The target is a GFA family protein from Pseudomonadota: MTANVEGNPMTRGSCFCGAVKFQFSGEMTPIQYCHAERCRKSSGAAAAVEALAPIEGFEWVSGEDNLTHFEAPLLDKPPAYRKSFCSTCGSPMPSELDGLPYMFINPGVLDDDPGSRPFRHAFTAQKACWHEITDQLPQHEALPDGPNVDTLKE

The starting design was a 69-residue minibinder: GIDQKIKKIMIKLVKKMLKSDTVSGEIKKSLRKLLKKLEEVKDNYEFLIIAFTVINTYLEIGYQEVILN

A model of the two together, with the target as the first chain:
Amino acid sequence: MTANVEGNPMTRGSCFCGAVKFQFSGEMTPIQYCHAERCRKSSGAAAAVEALAPIEGFEWVSGEDNLTHFEAPLLDKPPAYRKSFCSTCGSPMPSELDGLPYMFINPGVLDDDPGSRPFRHAFTAQKACWHEITDQLPQHEALPDGPNVDTLKE
Amino acid sequence: GIDQKIKKIMIKLVKKMLKSDTVSGEIKKSLRKLLKKLEEVKDNYEFLIIAFTVINTYLEIGYQEVILN
Repeated sequence: MTANVEGNPMTRGSCFCGAVKFQFSGEMTPIQYCHAERCRKSSGAAAAVEALAPIEGFEWVSGEDNLTHFEAPLLDKPPAYRKSFCSTCGSPMPSELDGLPYMFINPGVLDDDPGSRPFRHAFTAQKACWHEITDQLPQHEALPDGPNVDTLKE
Repeated sequence: GIDQKIKKIMIKLVKKMLKSDTVSGEIKKSLRKLLKKLEEVKDNYEFLIIAFTVINTYLEIGYQEVILN
């Protein structure tokens, strides 16, 4: 963890090739494993590894002009499905959720320890048929409704 | 503590989804639980989890509408 001139902690991140760099000072949520079809297709992984950080305190350090943004056809409904990535190496980069006070972040691109840890698996009813969850974190078949201690094991 | 600006936005978002004619009754049941949790939450860690869940609900509703329409 680093701090700015005022002593505020900063978490840094970057793409695979280093062309894009960012940092944020806000408190990141705990980390979620998302098994929804949208999460699997957007990441290309068995589950997306994801967290949210407040837009307040987020900044692009360099290379913002090297980003490509994909938006699904926009509707006048909940935020358009959006994906941002480095145009050179393809690494996913933080993306803004329109009208919401959060940046969507895949913690795999962070260069500092954010302090947050994985806390659940969401949408496991849509889990890839070839993937086995082997940790003891709570699993939610569909929308989680908050902490669920009833499914925790020692 | 809990960021009151974000909390207000999360409550507004849940209420918007509850008024939607296209959101299923099962999802609305979950949203009512989330609204109650948002109103009652005092612990920041719990708040972050609830906020993430509200965002998950919002994204799932949007994804379903894109692939169905």

All structures and binding effects described here come from computation, not experiment.

The binder's third helix lay across the site. Its Phe52 sat among target Thr29, Gln32, Glu50, Ala51, Leu52 and Phe119, while Asn56, Thr53 and Glu60 made polar contacts with target Gln32, Arg120 and Arg38, respectively. The first helix rested on the target's Leu100 to Tyr102 stretch, and the second on its Leu143 and Asp145.

## Variant 1: positions 48, 59, 60

Mutating Leu48 to Glu, Leu59 to Val and Glu60 to Asp was predicted to be harmful. Leu48 had packed against target Glu27, Thr29 and Pro30; glutamate gave that up and put a negative charge near Glu27, a plausible cost. Asp60 kept the salt bridge to target Arg38.

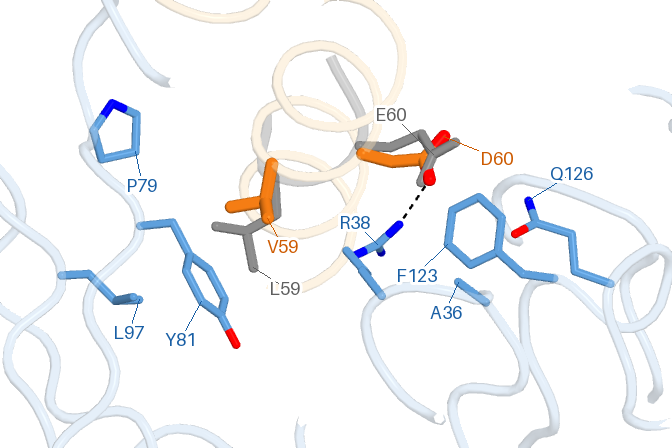
Binder Glu60 to Asp and Leu59 to Val near target Arg38, Tyr81 and Phe123, with old side chains gray, new ones orange and target residues blue. Dashes in these pictures mark polar contacts in a single prediction; some don't hold up in repeat predictions, and the text doesn't count them.

## Variant 2: positions 37, 49, 60

With Lys37 to Ala, Ile49 to Tyr and Glu60 to Tyr, the design ranked about the same. Tyr49 traded target Pro30 for Pro147 and Leu152 while keeping Phe119. Tyr60 could not form the salt bridge, so that bond was apparently dispensable here.

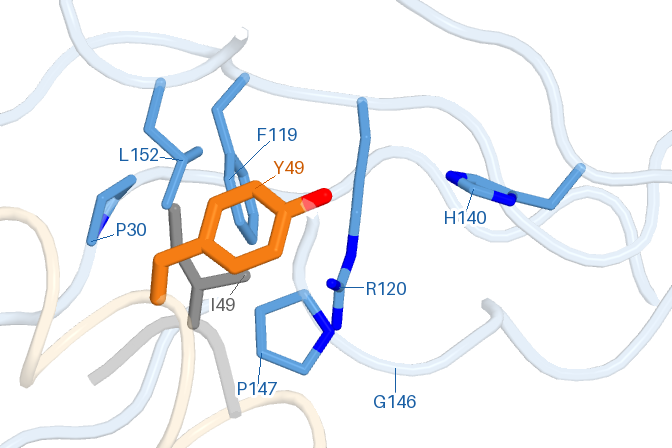
Binder Ile49 to Tyr beside target Phe119, Pro147 and Leu152.

## Variant 3: positions 48, 58, 60

Leu48 to Trp, Tyr58 to Glu and Glu60 to Leu gave an expected much weaker binder. No reliable bound arrangement emerged, leaving the cause open. Tyr58 had lain on target Pro78, Pro79 and Leu100, a nonpolar patch likely to suit a charge poorly.

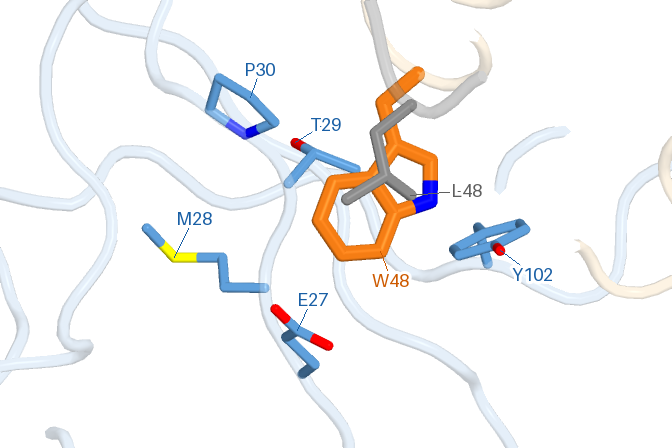
Binder Leu48 to Trp near target Glu27, Thr29 and Pro30.

## Variant 4: positions 45, 56, 60

The variant carrying Tyr45 to Met, Asn56 to Leu and Glu60 to Met ranked far worse. Its placement was also uncertain. The new side chains could replace neither the hydrogen bond to target Gln32 nor the salt bridge to Arg38, which may have contributed.

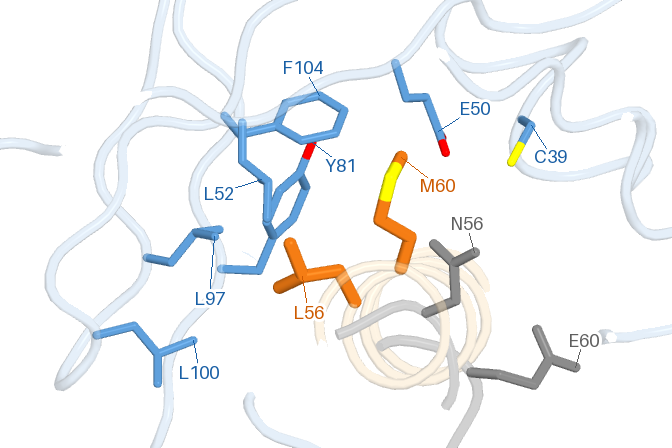
Binder Asn56 to Leu and Glu60 to Met, with target Glu50, Leu52 and Tyr81.

## Variant 5: positions 49, 60, 61

Ile49 to Phe, Glu60 to Asp and Ile61 to Ala were together predicted to bind much worse. Phe49 retained target Pro30 and Phe119, but the shorter Asp60 lost its salt bridge, and Tyr58 left target Leu100. These modest changes do not fully explain the drop.

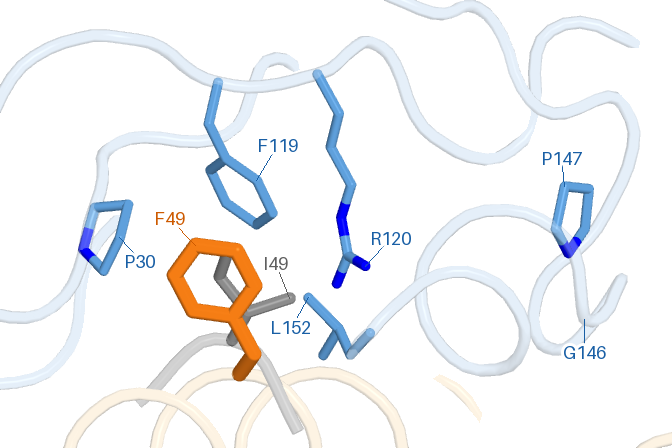
Binder Ile49 to Phe beside target Pro30 and Phe119.

## Variant 6: positions 6, 44, 48

Changing Ile6 to Val, Asn44 to Pro and Leu48 to Ile was predicted to be harmless. Pro44 lost the hydrogen bond to target Glu27, and Ile48 kept only Thr29. The binder shifted, perhaps compensating through new contacts with target Leu97, Leu100 and Arg38.

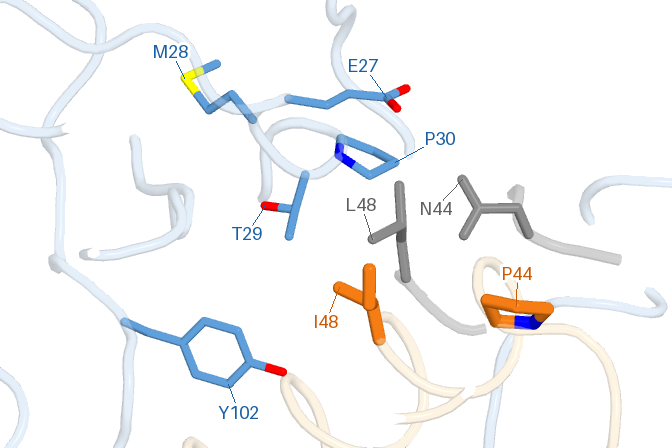
Binder Leu48 to Ile and Asn44 to Pro near target Glu27 and Thr29.

## Variant 7: positions 45, 49, 59

A weaker binder was expected from Tyr45 to Arg, Ile49 to Leu and Leu59 to Ile. Position 45 lost its hold on target Pro30, and Ala51 its contact with target Tyr102. Leu49 and Ile59 gained target Leu152 and Tyr81, respectively, seemingly too little in return.

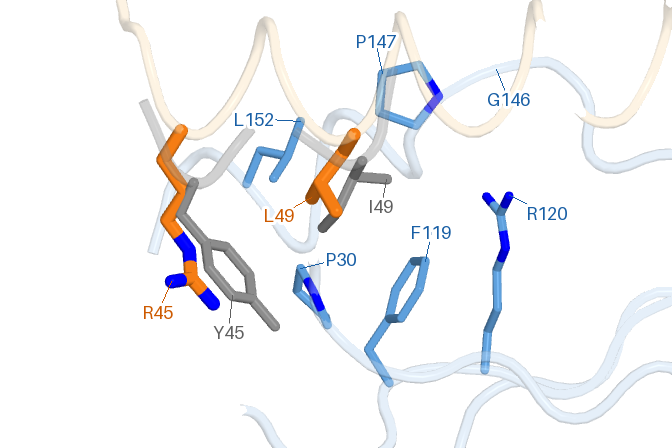
Binder Ile49 to Leu and Tyr45 to Arg around target Pro30, Phe119 and Leu152.

## Variant 8: positions 30, 61, 65

Ser30 to Leu, Ile61 to Leu and Glu65 to Arg were predicted to bind far better, and this variant became the current lead. Ser30, in the second helix, had made no lasting contact, whereas leucine packed against target Leu143 and Asp145. That added nonpolar surface is the likeliest explanation, though it was not tested alone. Neither Leu61 nor Arg65 held a contact, and Glu65's salt bridge to target Lys77 was gone.

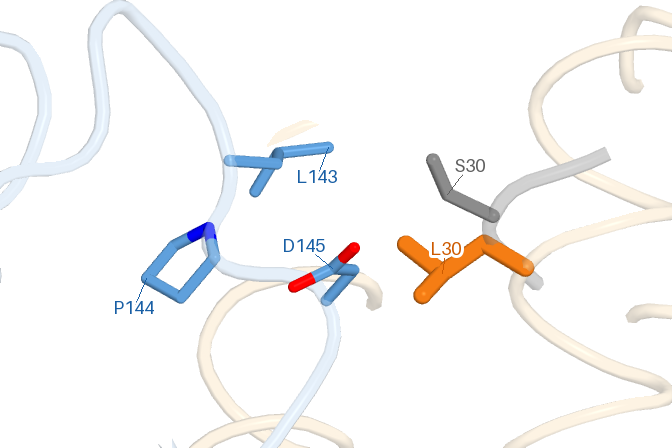
Binder Ser30 to Leu beside target Leu143, Pro144 and Asp145.

## Variant 9: positions 45, 55, 59

Tyr45 to Arg, Ile55 to Thr and Leu59 to Val ranked level with the current lead. This time Arg45 stayed on target Pro30. The smaller Thr55 and Val59 let go of target Tyr102 and Leu97, respectively, possibly offset by a new hydrogen bond from Tyr58 to the target's Asp98 backbone.

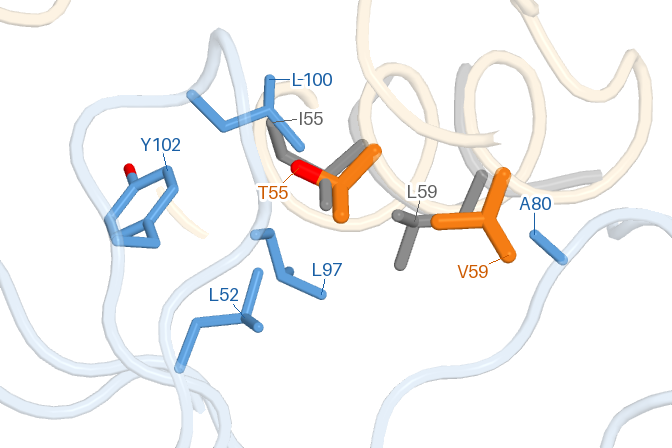
Binder Ile55 to Thr and Leu59 to Val near target Leu52, Leu97 and Leu100.

## Variant 10: positions 57, 63, 64

Predicted binding hardly changed with Thr57 to Ile, Tyr63 to Pro and Gln64 to Lys. Proline gave up the tyrosine's packing on target Arg38 and Tyr81. As the binder shifted, Ile57 settled against target Leu143 and Leu30 left it, perhaps an even exchange.

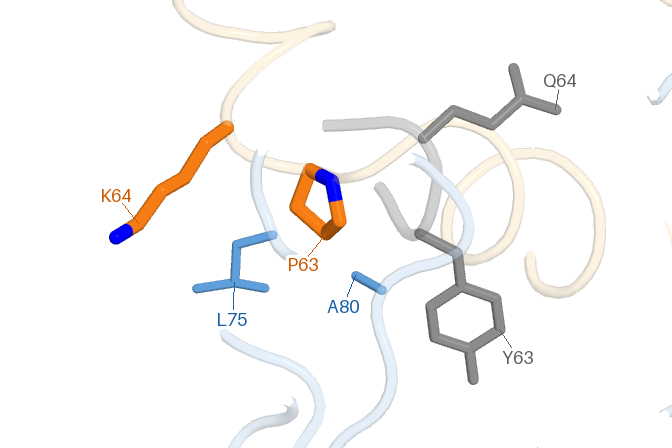
Binder Tyr63 to Pro and Gln64 to Lys near target Leu75 and Ala80, with the old binder laid onto the new pose.

## Variant 11: positions 5, 13, 53

Combining Lys5 to Ala, Leu13 to Ile and Thr53 to Tyr ranked far worse. Tyr53 kept the hydrogen bond to target Arg120 and added packing on Phe119, Pro144 and Pro147. However, the binder moved, Leu30 lost target Leu143, and Ile13 only grazed target Leu100. The bulky ring may have won its contacts at other residues' expense.

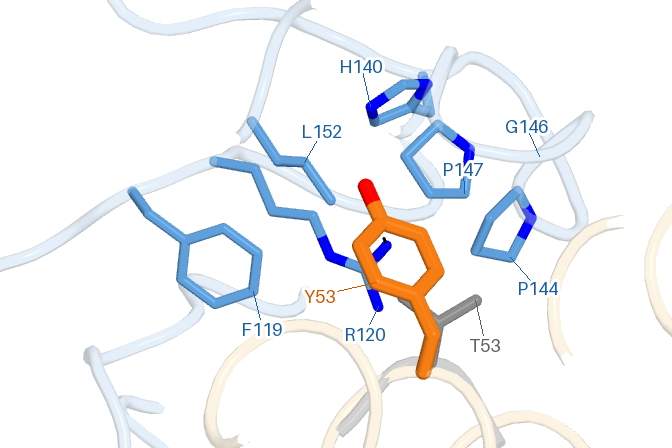
Binder Thr53 to Tyr among target Phe119, Arg120, Pro144 and Pro147.

## Variant 12: positions 30, 48, 52

Leu30 to Ala, Leu48 to Ile and Phe52 to Leu were predicted to be very harmful. Leucine at binder position 52 kept target Leu52 and Phe119 but lost Thr29, Gln32, Glu50 and Ala51, suggesting an underfilled pocket. Ala30 also lost target Leu143 and Asp145, and the binder shifted, drawing Met10 off target Pro101 and Tyr102.

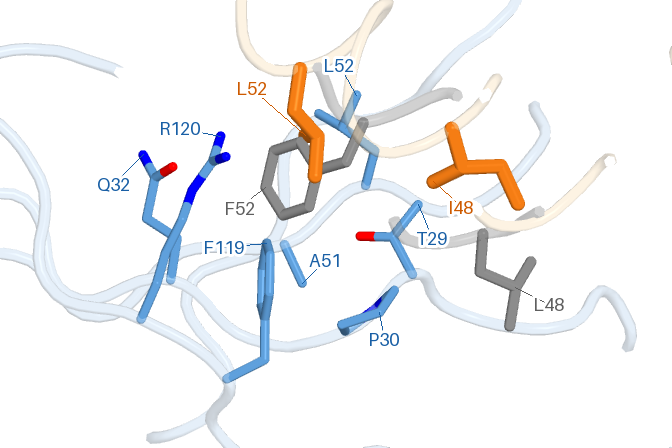
Binder Phe52 to Leu and Leu48 to Ile near target Thr29, Gln32, Leu52 and Phe119.

## Variant 13: positions 9, 30, 64

With Ile9 to Asp, Leu30 to Ser and Gln64 to Lys, the design was predicted to bind worse. Ser30 touched target Pro147 instead of Leu143 and Asp145, consistent with leucine being useful there. Asp9 also set a charge against the target's nonpolar Pro101.

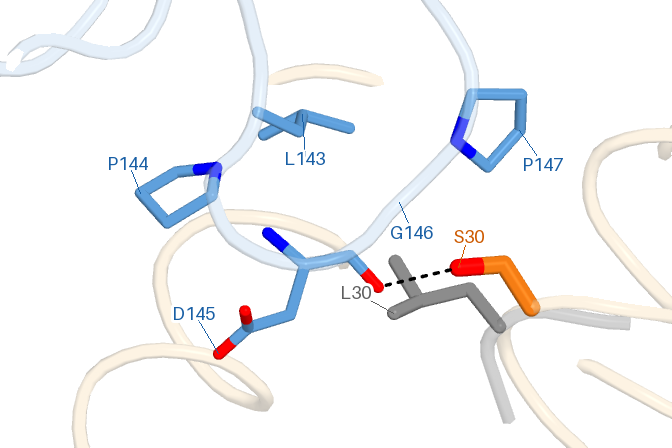
Binder Leu30 to Ser beside the target loop from Leu143 to Pro147.

## Variant 14: positions 9, 10, 48

Ile9 to Tyr, Met10 to Trp and Leu48 to Tyr yielded an expected far weaker binder. Positions 9 and 10 both came off target Pro101, and Asn44 lost its hydrogen bond to target Glu27. The larger aromatics may have pushed the binder out of its fit.

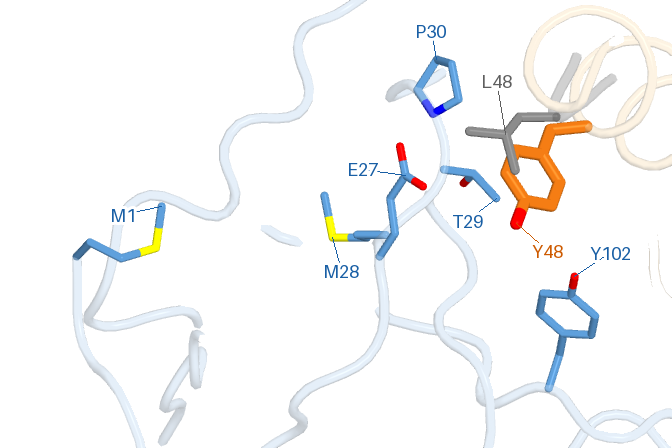
Binder Leu48 to Tyr near target Glu27, Thr29 and Pro30.

## Variant 15: positions 30, 45, 56

The combination of Leu30 to Asn, Tyr45 to Leu and Asn56 to Ser ranked worse. Ser56 preserved the hydrogen bond to target Gln32, and Leu45 still met target Pro30. The polar Asn30 made no persistent contact, making it the leading suspect.

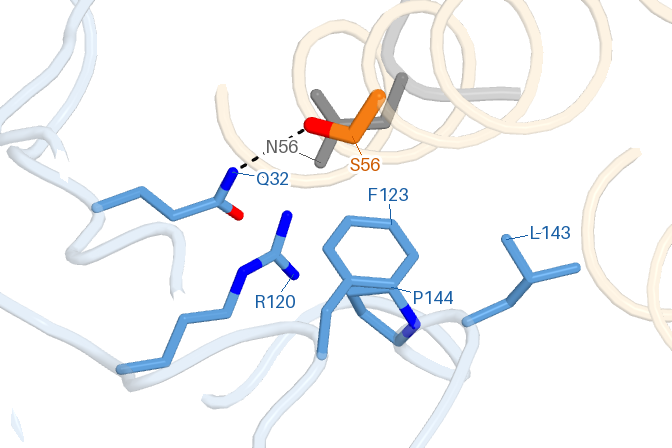
Binder Asn56 to Ser near target Gln32 and Phe123.

## Variant 16: positions 9, 53, 63

Ile9 to Val, Thr53 to Leu and Tyr63 to Glu were predicted to be neutral. Leu53 exchanged the hydrogen bond to target Arg120 for packing on Phe119 and Asn148, and Glu63 formed a salt bridge with target Arg38. The binder shifted and Leu30 lost its partners, but new second-helix contacts with target Pro144 and Val149 may have compensated.

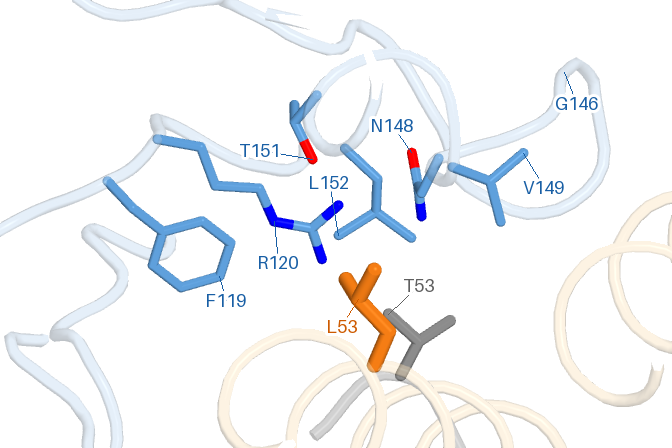
Binder Thr53 to Leu near target Phe119, Arg120 and Asn148.

## Variant 17: positions 5, 46, 53

Much worse binding was predicted for Lys5 to Met, Glu46 to Phe and Thr53 to Val. The binder could not be placed reliably. Valine lacks the hydroxyl that bonded to target Arg120, but so did the tolerated leucine, so the cause remains unclear.

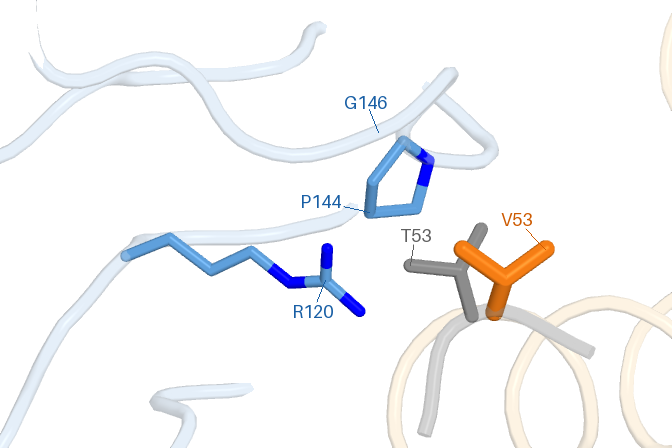
Binder Thr53 to Val near target Arg120, Pro144 and Gly146, with the variant laid onto the earlier design's pose.

## Variant 18: positions 45, 58, 65

Tyr45 to Arg, Tyr58 to Phe and Arg65 to Gly gave an expected stronger binder, which became the current lead. Arg45 stayed on target Pro30, and Gly65 only brushed target Leu75. Phe58 added target Pro79 to its Leu100 contact, plausibly because a ring without a hydroxyl suits that nonpolar patch. Elsewhere, binder Thr22 and Ser24 formed backbone hydrogen bonds with target Glu154 and Leu152. No single mutation can be credited.

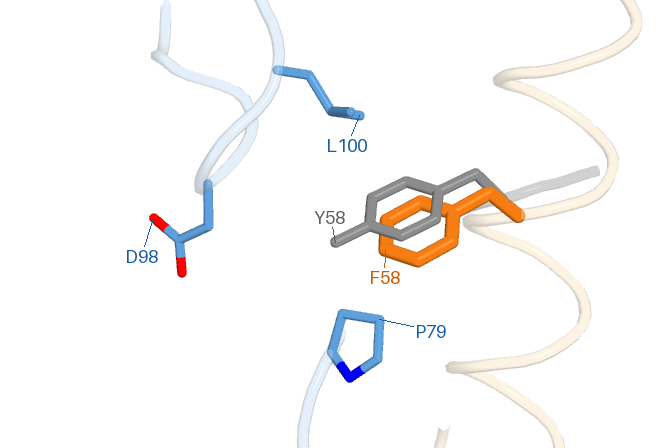
Binder Tyr58 to Phe beside target Pro79, Asp98 and Leu100.

## What this target wants

Variant 18 was the best design overall, ranking far above the start with a confidently predicted interface. It carried Leu30 and Leu61 from variant 8, plus Arg45, Phe58 and Gly65.

Its sequence: GIDQKIKKIMIKLVKKMLKSDTVSGEIKKLLRKLLKKLEEVKDNREFLIIAFTVINTFLELGYQGVILN

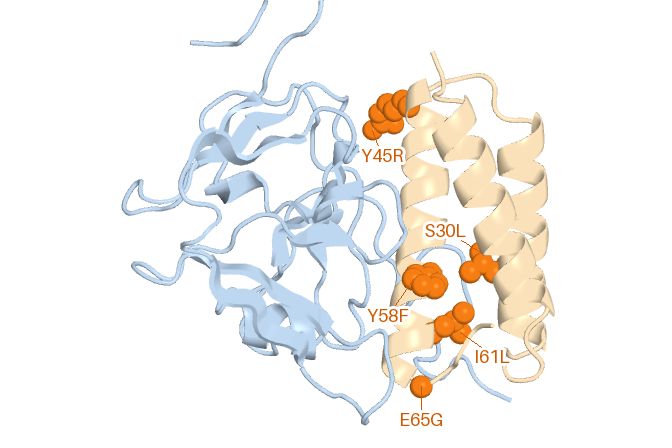
The final complex, with the target pale blue, the binder pale orange and side chains that differ from the start as orange spheres.

Because mutations came in groups, these lessons are inferences. The predictions favor a nonpolar third-helix core: Phe52 in the pocket between target Gln32, Leu52 and Phe119, Leu48 on target Thr29 and Pro30, and Phe58 on target Pro79 and Leu100. They also favor leucine at binder position 30, against the target loop around Asp145, and medium-sized nonpolar residues at 6, 9 and 10, against target Pro101 and Tyr102.

Asn56, Thr53 and Glu60 supplied polar contacts to target Gln32, Arg120 and Arg38, although the last two bonds could be traded away. The binder's 22 to 25 segment and Gln64 also engaged the target's C-terminal tail in the final model.

The predictions argue against shrinking binder Phe52 or Leu30, placing acids at 9, 48 or 58, shortening Glu60 to aspartate, and putting bulky aromatics at 9, 10, 48 or 53.